User: The target is a carrier domain-containing protein from Gammaproteobacteria.

Target sequence: MSDKMTQVRITDFILDRLSAQTHQPKENIDIQLPLANYGVDSIHALSLCAELEEWLNIEIEPTIAWDYPTIAQMAEFLESEVTAASR

Starting minibinder: SNEDWKKLKEEVKEAYGEDHVKILDEAEERIKNNVEDEKAREFILEELTKRFREGLKILKDKGMSDERIYRKLKTLVPPMIEELKEKFKKLQ

Computed backbone of the complex, before any changes:
Amino acid sequence: MSDKMTQVRITDFILDRLSAQTHQPKENIDIQLPLANYGVDSIHALSLCAELEEWLNIEIEPTIAWDYPTIAQMAEFLESEVTAASR
Amino acid sequence: SNEDWKKLKEEVKEAYGEDHVKILDEAEERIKNNVEDEKAREFILEELTKRFREGLKILKDKGMSDERIYRKLKTLVPPMIEELKEKFKKLQ
Repeated sequence: MSDKMTQVRITDFILDRLSAQTHQPKENIDIQLPLANYGVDSIHALSLCAELEEWLNIEIEPTIAWDYPTIAQMAEFLESEVTAASR
Repeated sequence: SNEDWKKLKEEVKEAYGEDHVKILDEAEERIKNNVEDEKAREFILEELTKRFREGLKILKDKGMSDERIYRKLKTLVPPMIEELKEKFKKLQ
């Protein structure tokens, strides 16, 4: 239950940042589609990675957007990393 | 252009030191080894210059240490080059 809330918070954070980066409303961003569909490039990924590191206080490789190319996949992975780090 | 890239290397050397310059040298070598078309190489180098400056600014503005900046930018070089190869193809 707490893990699901963390994943929801991470999903919302990523949506907010991508909405700002791509100038698209959050409702136009499908968390199940590849980030590349919304014009996300390597610089967008770098910026998102740095913001997530600052918020979650874990080290994140900027290549995460290629390993987990949807918001849903990325949020699930990050939730697992946050849980592992808190143990 | 080639001159913009050379200027970036001097700026990186003066501001961040030789270790950051090595990232640029590695990027040059990767372009040389993986891109045969000279026009594509020039395009990629020019665009990479802009992206490298932008990436440095983003990470420096976050207060990230030079060592962490080096590691993150180094890991991004391969995917940046692949993105730029695809961008060049679309422009043809």

Structures and outcomes alike are computed predictions, unconfirmed by experiment.

What happens with glutamine in place of Glu54 and alanine in place of Thr75 in the binder?

Expert: Predicted binding is improved, and this design becomes the reference, the running best on which trials build. On binder helix 4, Thr75 only grazes the target's Glu61, Pro62 and Thr63, whereas Ala75 settles against Pro62, perhaps because a small nonpolar group suits that ring. On helix 3, Gln54 keeps the contact with target Ile43. Neither edit can be credited alone.

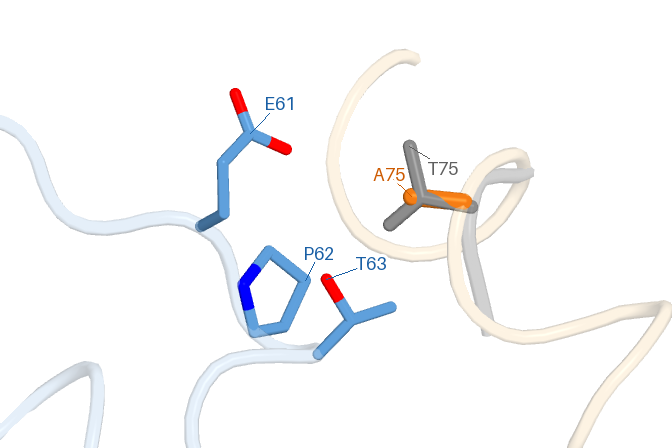
Alanine in place of Thr75 near target Glu61, Pro62 and Thr63, with the old side chain gray, the new one orange and target residues blue. These views use one predicted model apiece and draw its polar contacts as dashes; the text follows the consensus of the predictions, so the two can differ.

User: What about glutamate in place of Leu59?

Expert: Predicted binding is greatly reduced. Both side chains reach from helix 3 to target Leu46, but glutamate probably pays heavily for burying its charge against a hydrophobic partner. Binder Ala75 also loses its contact with target Pro62.

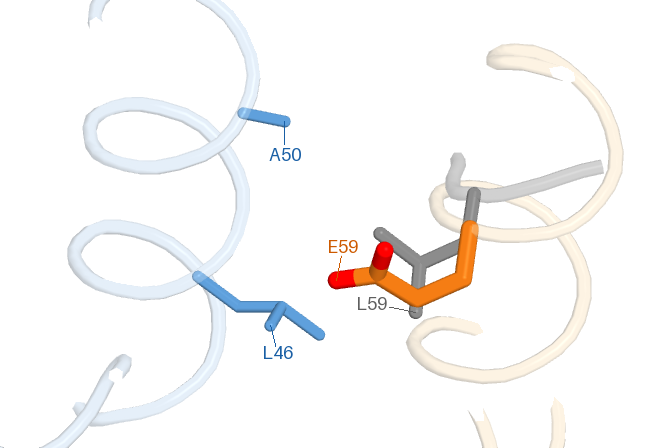
Glutamate in place of Leu59, with target Leu46 and Ala50.

User: And glutamate in place of Arg71, with aspartate in place of Glu83?

Expert: This pair reduces predicted binding. Glu71 loses the arginine's salt bridge to target Glu59. Farther along helix 4, the shorter Asp83 gives up contact with target Asp41 and hydrogen bonds to Ser42, bonding to Trp66 instead. Either loss could be responsible.

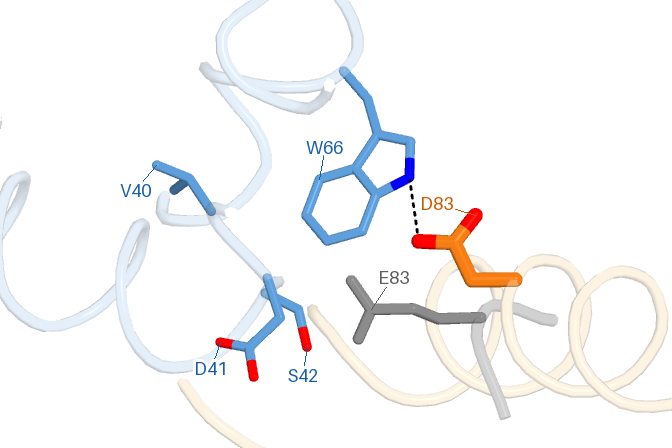
Aspartate in place of Glu83, with target Asp41, Ser42 and Trp66.

User: How do glutamate in place of Gln54 and alanine in place of Lys62 fare?

Expert: Predicted binding is essentially unchanged, so the reference stays. Binder position 54 still touches target Ile43. Ala62 loses the lysine's salt bridge to the target's own Glu54 and hardly reaches target Ala50, which binder Met64 now meets. The bridge may be dispensable, or its loss may be offset.

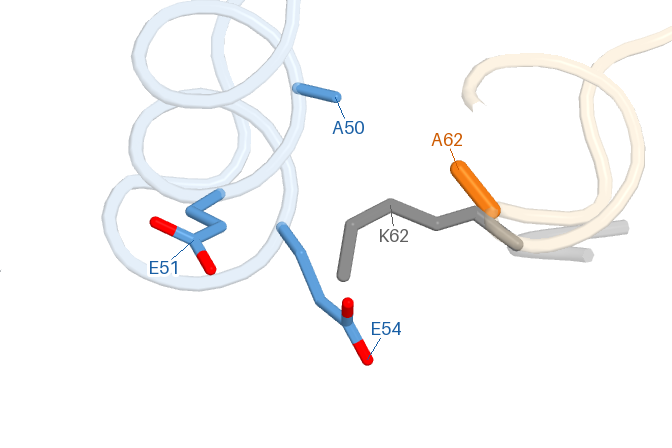
Alanine in place of Lys62, with target Ala50, Glu51 and Glu54.

User: What about arginine in place of Lys62 and valine in place of Ala75?

Expert: They leave predicted binding about the same and are not kept. Arg62 retains the bridge to target Glu54 and trades contact with Ala50 for a bridge to Glu51. Val75 touches target Thr63 as well as Pro62. The added contacts bring no evident net benefit.

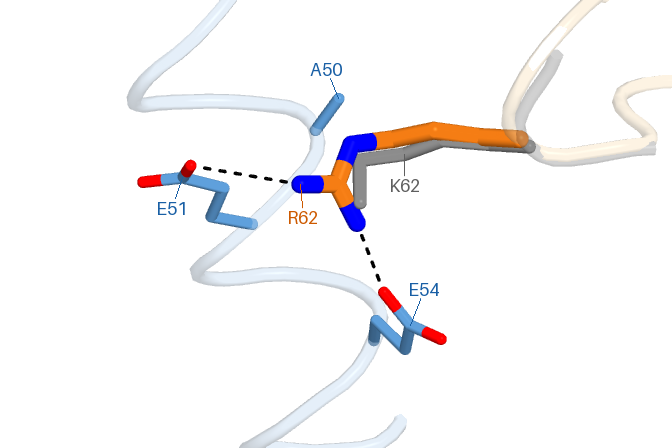
Arginine in place of Lys62, with target Ala50, Glu51 and Glu54.

User: What does alanine in place of Leu73 do?

Expert: It reduces predicted binding. Leu73, on helix 4, only brushes target Leu46, and alanine has no stable target contact. So small a loss hardly explains the result; the leucine may support the packing of the binder's own helices.

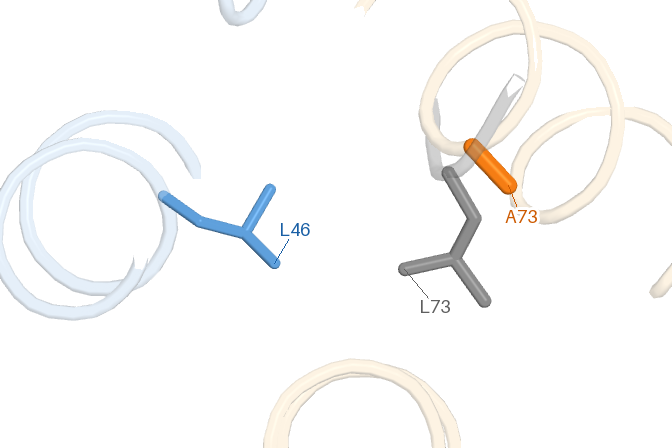
Alanine in place of Leu73, with target Leu46.

User: And arginine in place of Leu59, with methionine in place of Lys72?

Expert: Predicted binding is sharply reduced, and the binder cannot be placed reliably on the target. In the reference, Leu59 rests on target Leu46, while Lys72 on helix 4 lies against target Leu46 and Pro62, forms a salt bridge with Glu53 and hydrogen-bonds to the Ile60 backbone. Adding a charge at a hydrophobic site and removing a well-paired one could each be costly.

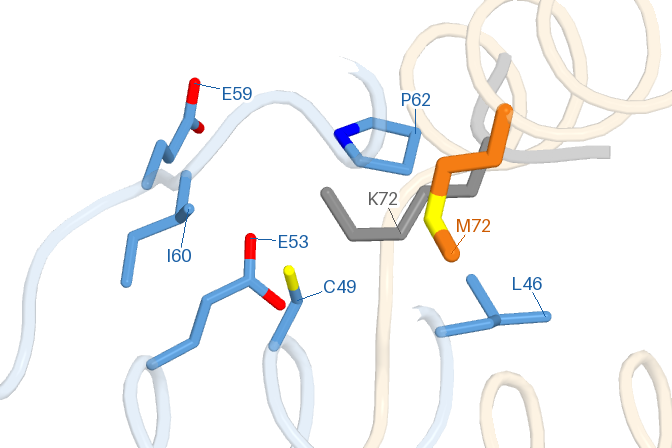
Methionine in place of Lys72, with target Leu46, Glu53, Ile60 and Pro62.

User: What follows from tyrosine in place of Ile58 and glycine in place of Pro79?

Expert: Predicted binding is reduced. Tyr58 meets target Ser47 as isoleucine does, but Gly79 loses most of the proline's contact with target Trp66. Binder Lys62, Ala75 and Glu83 also lose packing, although Arg51 and Met80 gain contacts. Removing the ring that lies against tryptophan is a plausible cause, but the bulkier tyrosine could contribute.

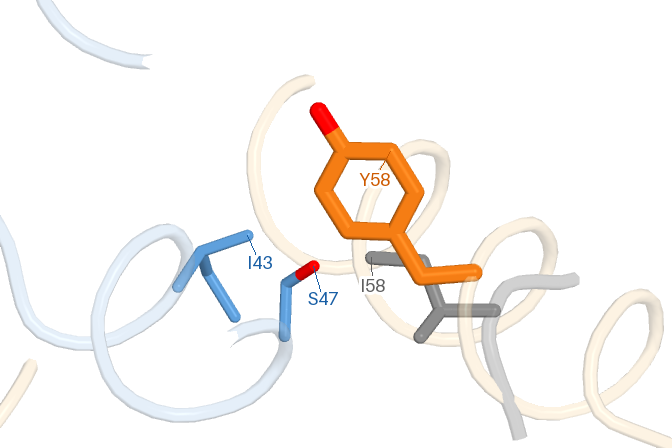
Tyrosine in place of Ile58, with target Ile43 and Ser47.

User: How about tryptophan in place of Gln54 and valine in place of Ile58?

Expert: Together they reduce predicted binding. Trp54 spreads beyond target Ile43 to His44 and Ser47, and Val58 still touches Ser47. Binder Lys62 switches its salt bridge from target Glu54 to Glu51, and binder Arg51 gains one with target Asp41. These contacts do not explain the decline.

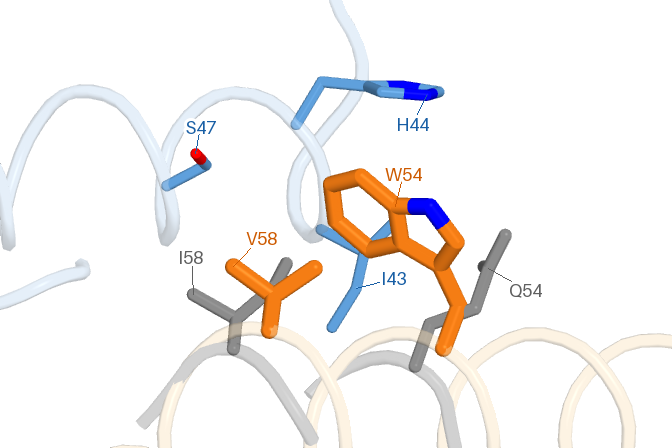
Tryptophan in place of Gln54 and valine in place of Ile58, with target Ile43, His44 and Ser47.

User: What happens with alanine in place of Leu76?

Expert: Predicted binding is reduced. From helix 4, Leu76 spans target Leu46, Pro62 and Trp66, while alanine reaches only Pro62. This hydrophobic patch is probably left underfilled, and a new salt bridge from binder Lys72 to target Glu59 does not make up for it.

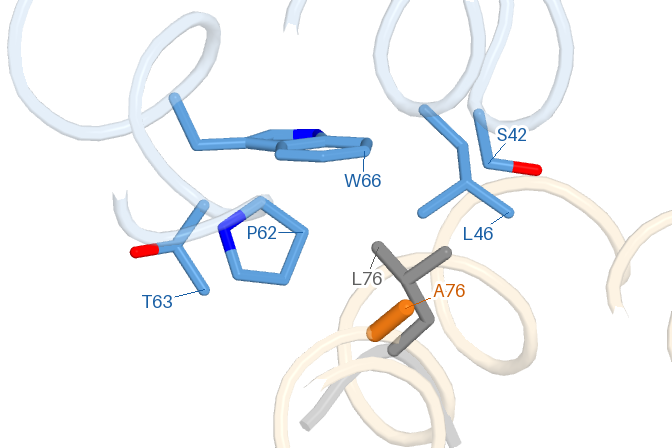
Alanine in place of Leu76, with target Leu46, Pro62 and Trp66.

User: And alanine in place of Lys72, with lysine in place of Leu76?

Expert: This trial greatly reduces predicted binding and yields no trustworthy bound arrangement. Alanine cannot supply the bonds that Lys72 makes to target Glu53 and Ile60, and Lys76 would put a charge on the hydrophobic patch that leucine covers. Both are likely penalties, though their shares are unknown.

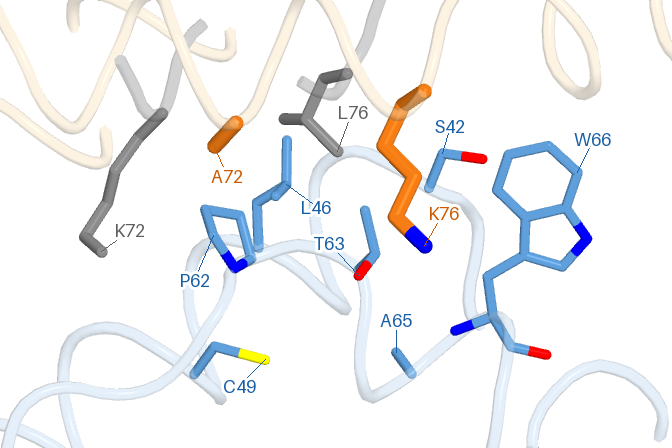
Lysine in place of Leu76 and alanine in place of Lys72, with target Leu46, Cys49, Pro62 and Trp66.

User: What does tyrosine in place of Leu73 do?

Expert: Predicted binding is reduced by a wide margin. Tyrosine makes fuller contact with target Leu46 than leucine does, but binder Glu83 loses its contact with target Asp41 and its hydrogen bond to the Ser42 backbone. The large ring may disturb how helix 4 sits.

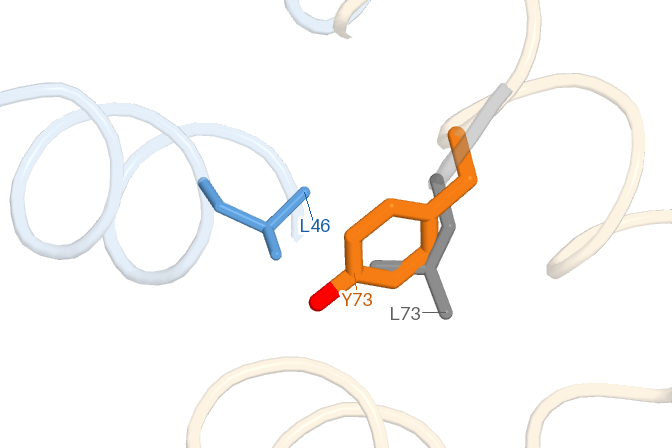
Tyrosine in place of Leu73, with target Leu46.

User: And tyrosine in place of Gln54?

Expert: That reduces predicted binding. Both side chains lie against target Ile43, so the contacts give no explanation. Alongside the tryptophan trial, it suggests that aromatic bulk is a poor fit here.

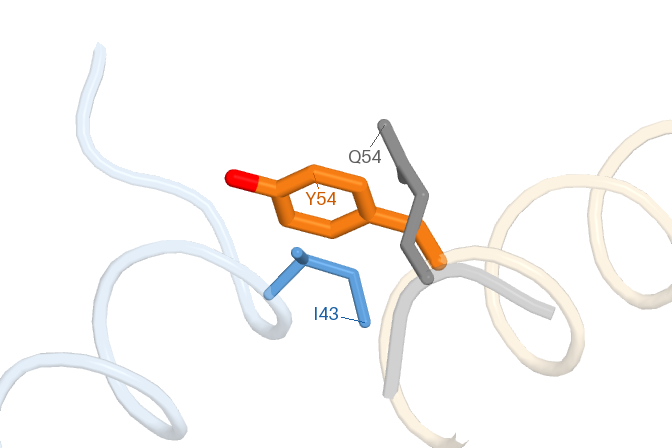
Tyrosine in place of Gln54, with target Ile43.

User: What about phenylalanine in place of Leu59 and tyrosine in place of Glu83?

Expert: Predicted binding is severely reduced, and the binder's placement becomes too uncertain to assign contacts. Phenylalanine may crowd target Leu46 where leucine fits, and tyrosine may fail to reproduce the glutamate's hydrogen bonds to target Ser42. The trial cannot separate these possibilities.

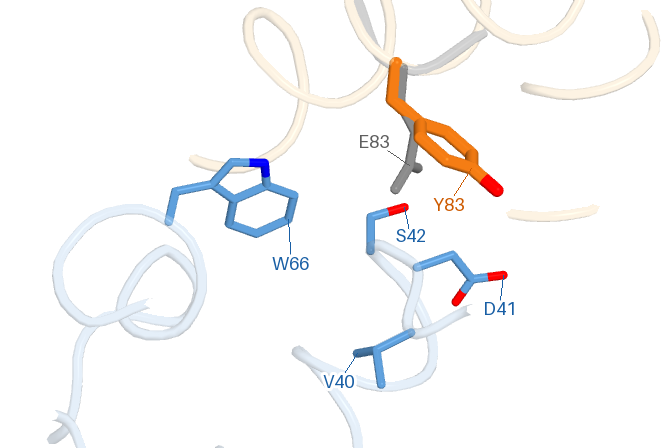
Tyrosine in place of Glu83, laid onto the reference's pose, with target Asp41, Ser42 and Trp66.

User: How do lysine in place of Arg51 and glutamate in place of Gln54 fare?

Expert: Predicted binding is improved, and both edits join Ala75 in the new reference. On helix 3, Lys51 keeps the arginine's hydrogen bond to target Ser42 and its contact with Ile43. Binder Glu54, the starting residue restored, also stays against Ile43. Binder Glu83 now lies near the like-charged target Asp41, which would hardly help. The contacts leave the gain unexplained, and neither edit is tested alone.

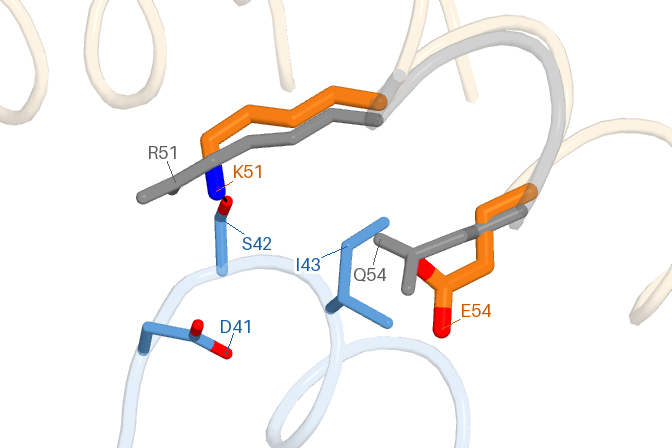
Lysine in place of Arg51 and glutamate in place of Gln54, with target Asp41, Ser42 and Ile43.

User: What about aspartate in place of Glu26?

Expert: Predicted binding is effectively unchanged, and the reference stands. Neither side chain makes lasting contact with the target from this site on helix 2, and the charge is conserved.

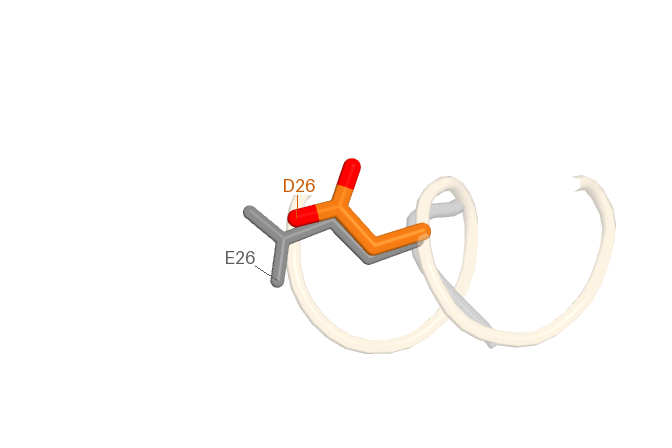
Aspartate in place of Glu26, with no target residue close enough to draw.

User: What does tyrosine in place of Leu73 do in this reference?

Expert: Again, predicted binding is greatly reduced. Tyrosine makes fuller contact with target Leu46, but this time binder Glu83 keeps its contacts, so their earlier loss is unlikely to be the whole cause. Since alanine also fares worse, the site seems to need something of leucine's size and shape.

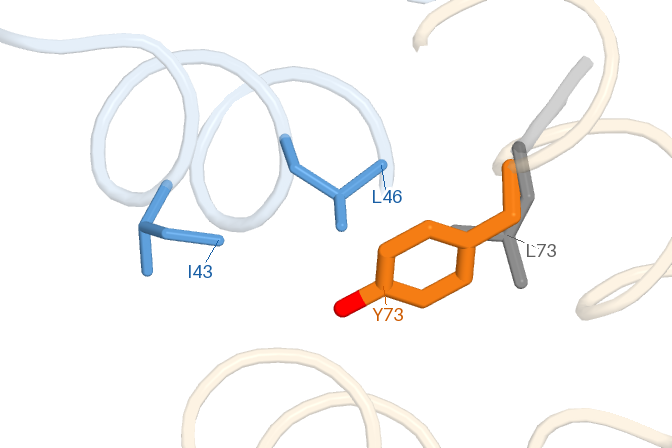
Tyrosine in place of Leu73, with target Ile43 and Leu46.

User: And tyrosine in place of Met64?

Expert: This edit improves predicted binding and enters the reference. From the loop between binder helices 3 and 4, methionine only skims target Glu53. Tyrosine rests against target Ala50 and Glu53 and hydrogen-bonds to the latter. It probably suits this spot because its ring can cover the helix surface while its hydroxyl offers the acid a partner.

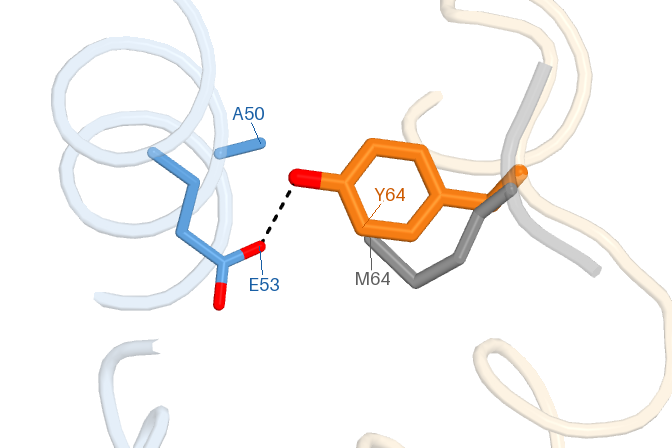
Tyrosine in place of Met64, with target Ala50 and Glu53.

User: What about leucine in place of Ile58?

Expert: Predicted binding holds about level, so Ile58 stays. Both residues sit against target Ser47, and their similar size and nonpolar character appear to serve equally well.

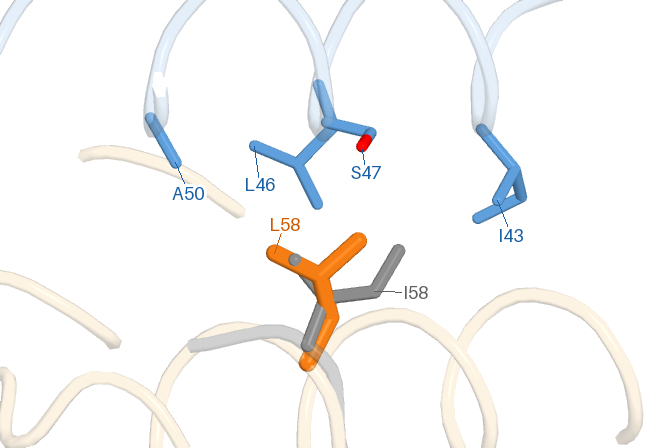
Leucine in place of Ile58, with target Ile43, Leu46, Ser47 and Ala50.

User: Which design is best overall, and what does this target want from a binder?

Expert: The best carries lysine in place of Arg51, tyrosine in place of Met64 and alanine in place of Thr75. Its predicted binding is greatly improved over the start, and its interface is modelled with confidence.

Final sequence: SNEDWKKLKEEVKEAYGEDHVKILDEAEERIKNNVEDEKAREFILEELTKKFREGLKILKDKGYSDERIYRKLKALVPPMIEELKEKFKKLQ

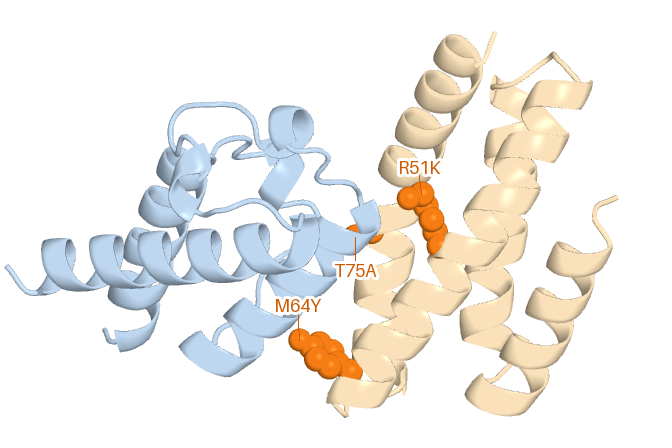
The whole final complex, with the target pale blue, the binder pale orange and side chains that differ from the start as orange spheres.

The predictions favor a closely fitted hydrophobic center. Binder Leu59 and Leu76 cover target Leu46, with Leu76 extending to Pro62 and Trp66. Beside them, binder Ala75 meets target Pro62 and binder Pro79 meets target Trp66, though the evidence for these two comes only from paired edits. Leucine is also preferred at binder position 73, despite scarcely reaching the target.

Around that center, they favor partners for the target's acidic and polar groups. Binder Lys72 pairs with target Glu53 and Glu59 and bonds to the Ile60 backbone, while binder Arg68 and Arg71 form bridges to those acids respectively. Binder Tyr64, the one gain traced to a single edit, adds packing and a hydrogen bond at target Glu53. Binder Lys51 and Glu83 both hydrogen-bond to target Ser42, and in the final model Lys51 also bridges to target Asp41.

In the binder, the predictions argue against a charge at position 59, shrinking Leu76, a much smaller or larger residue at 73, and aromatic rings at 54. Paired edits also caution against replacing Lys72 or Glu83, whereas position 62 appears tolerant and 58 accepts leucine. Extra contact alone is a poor guide: the favored side chains match both the space available and the chemistry of their target partners.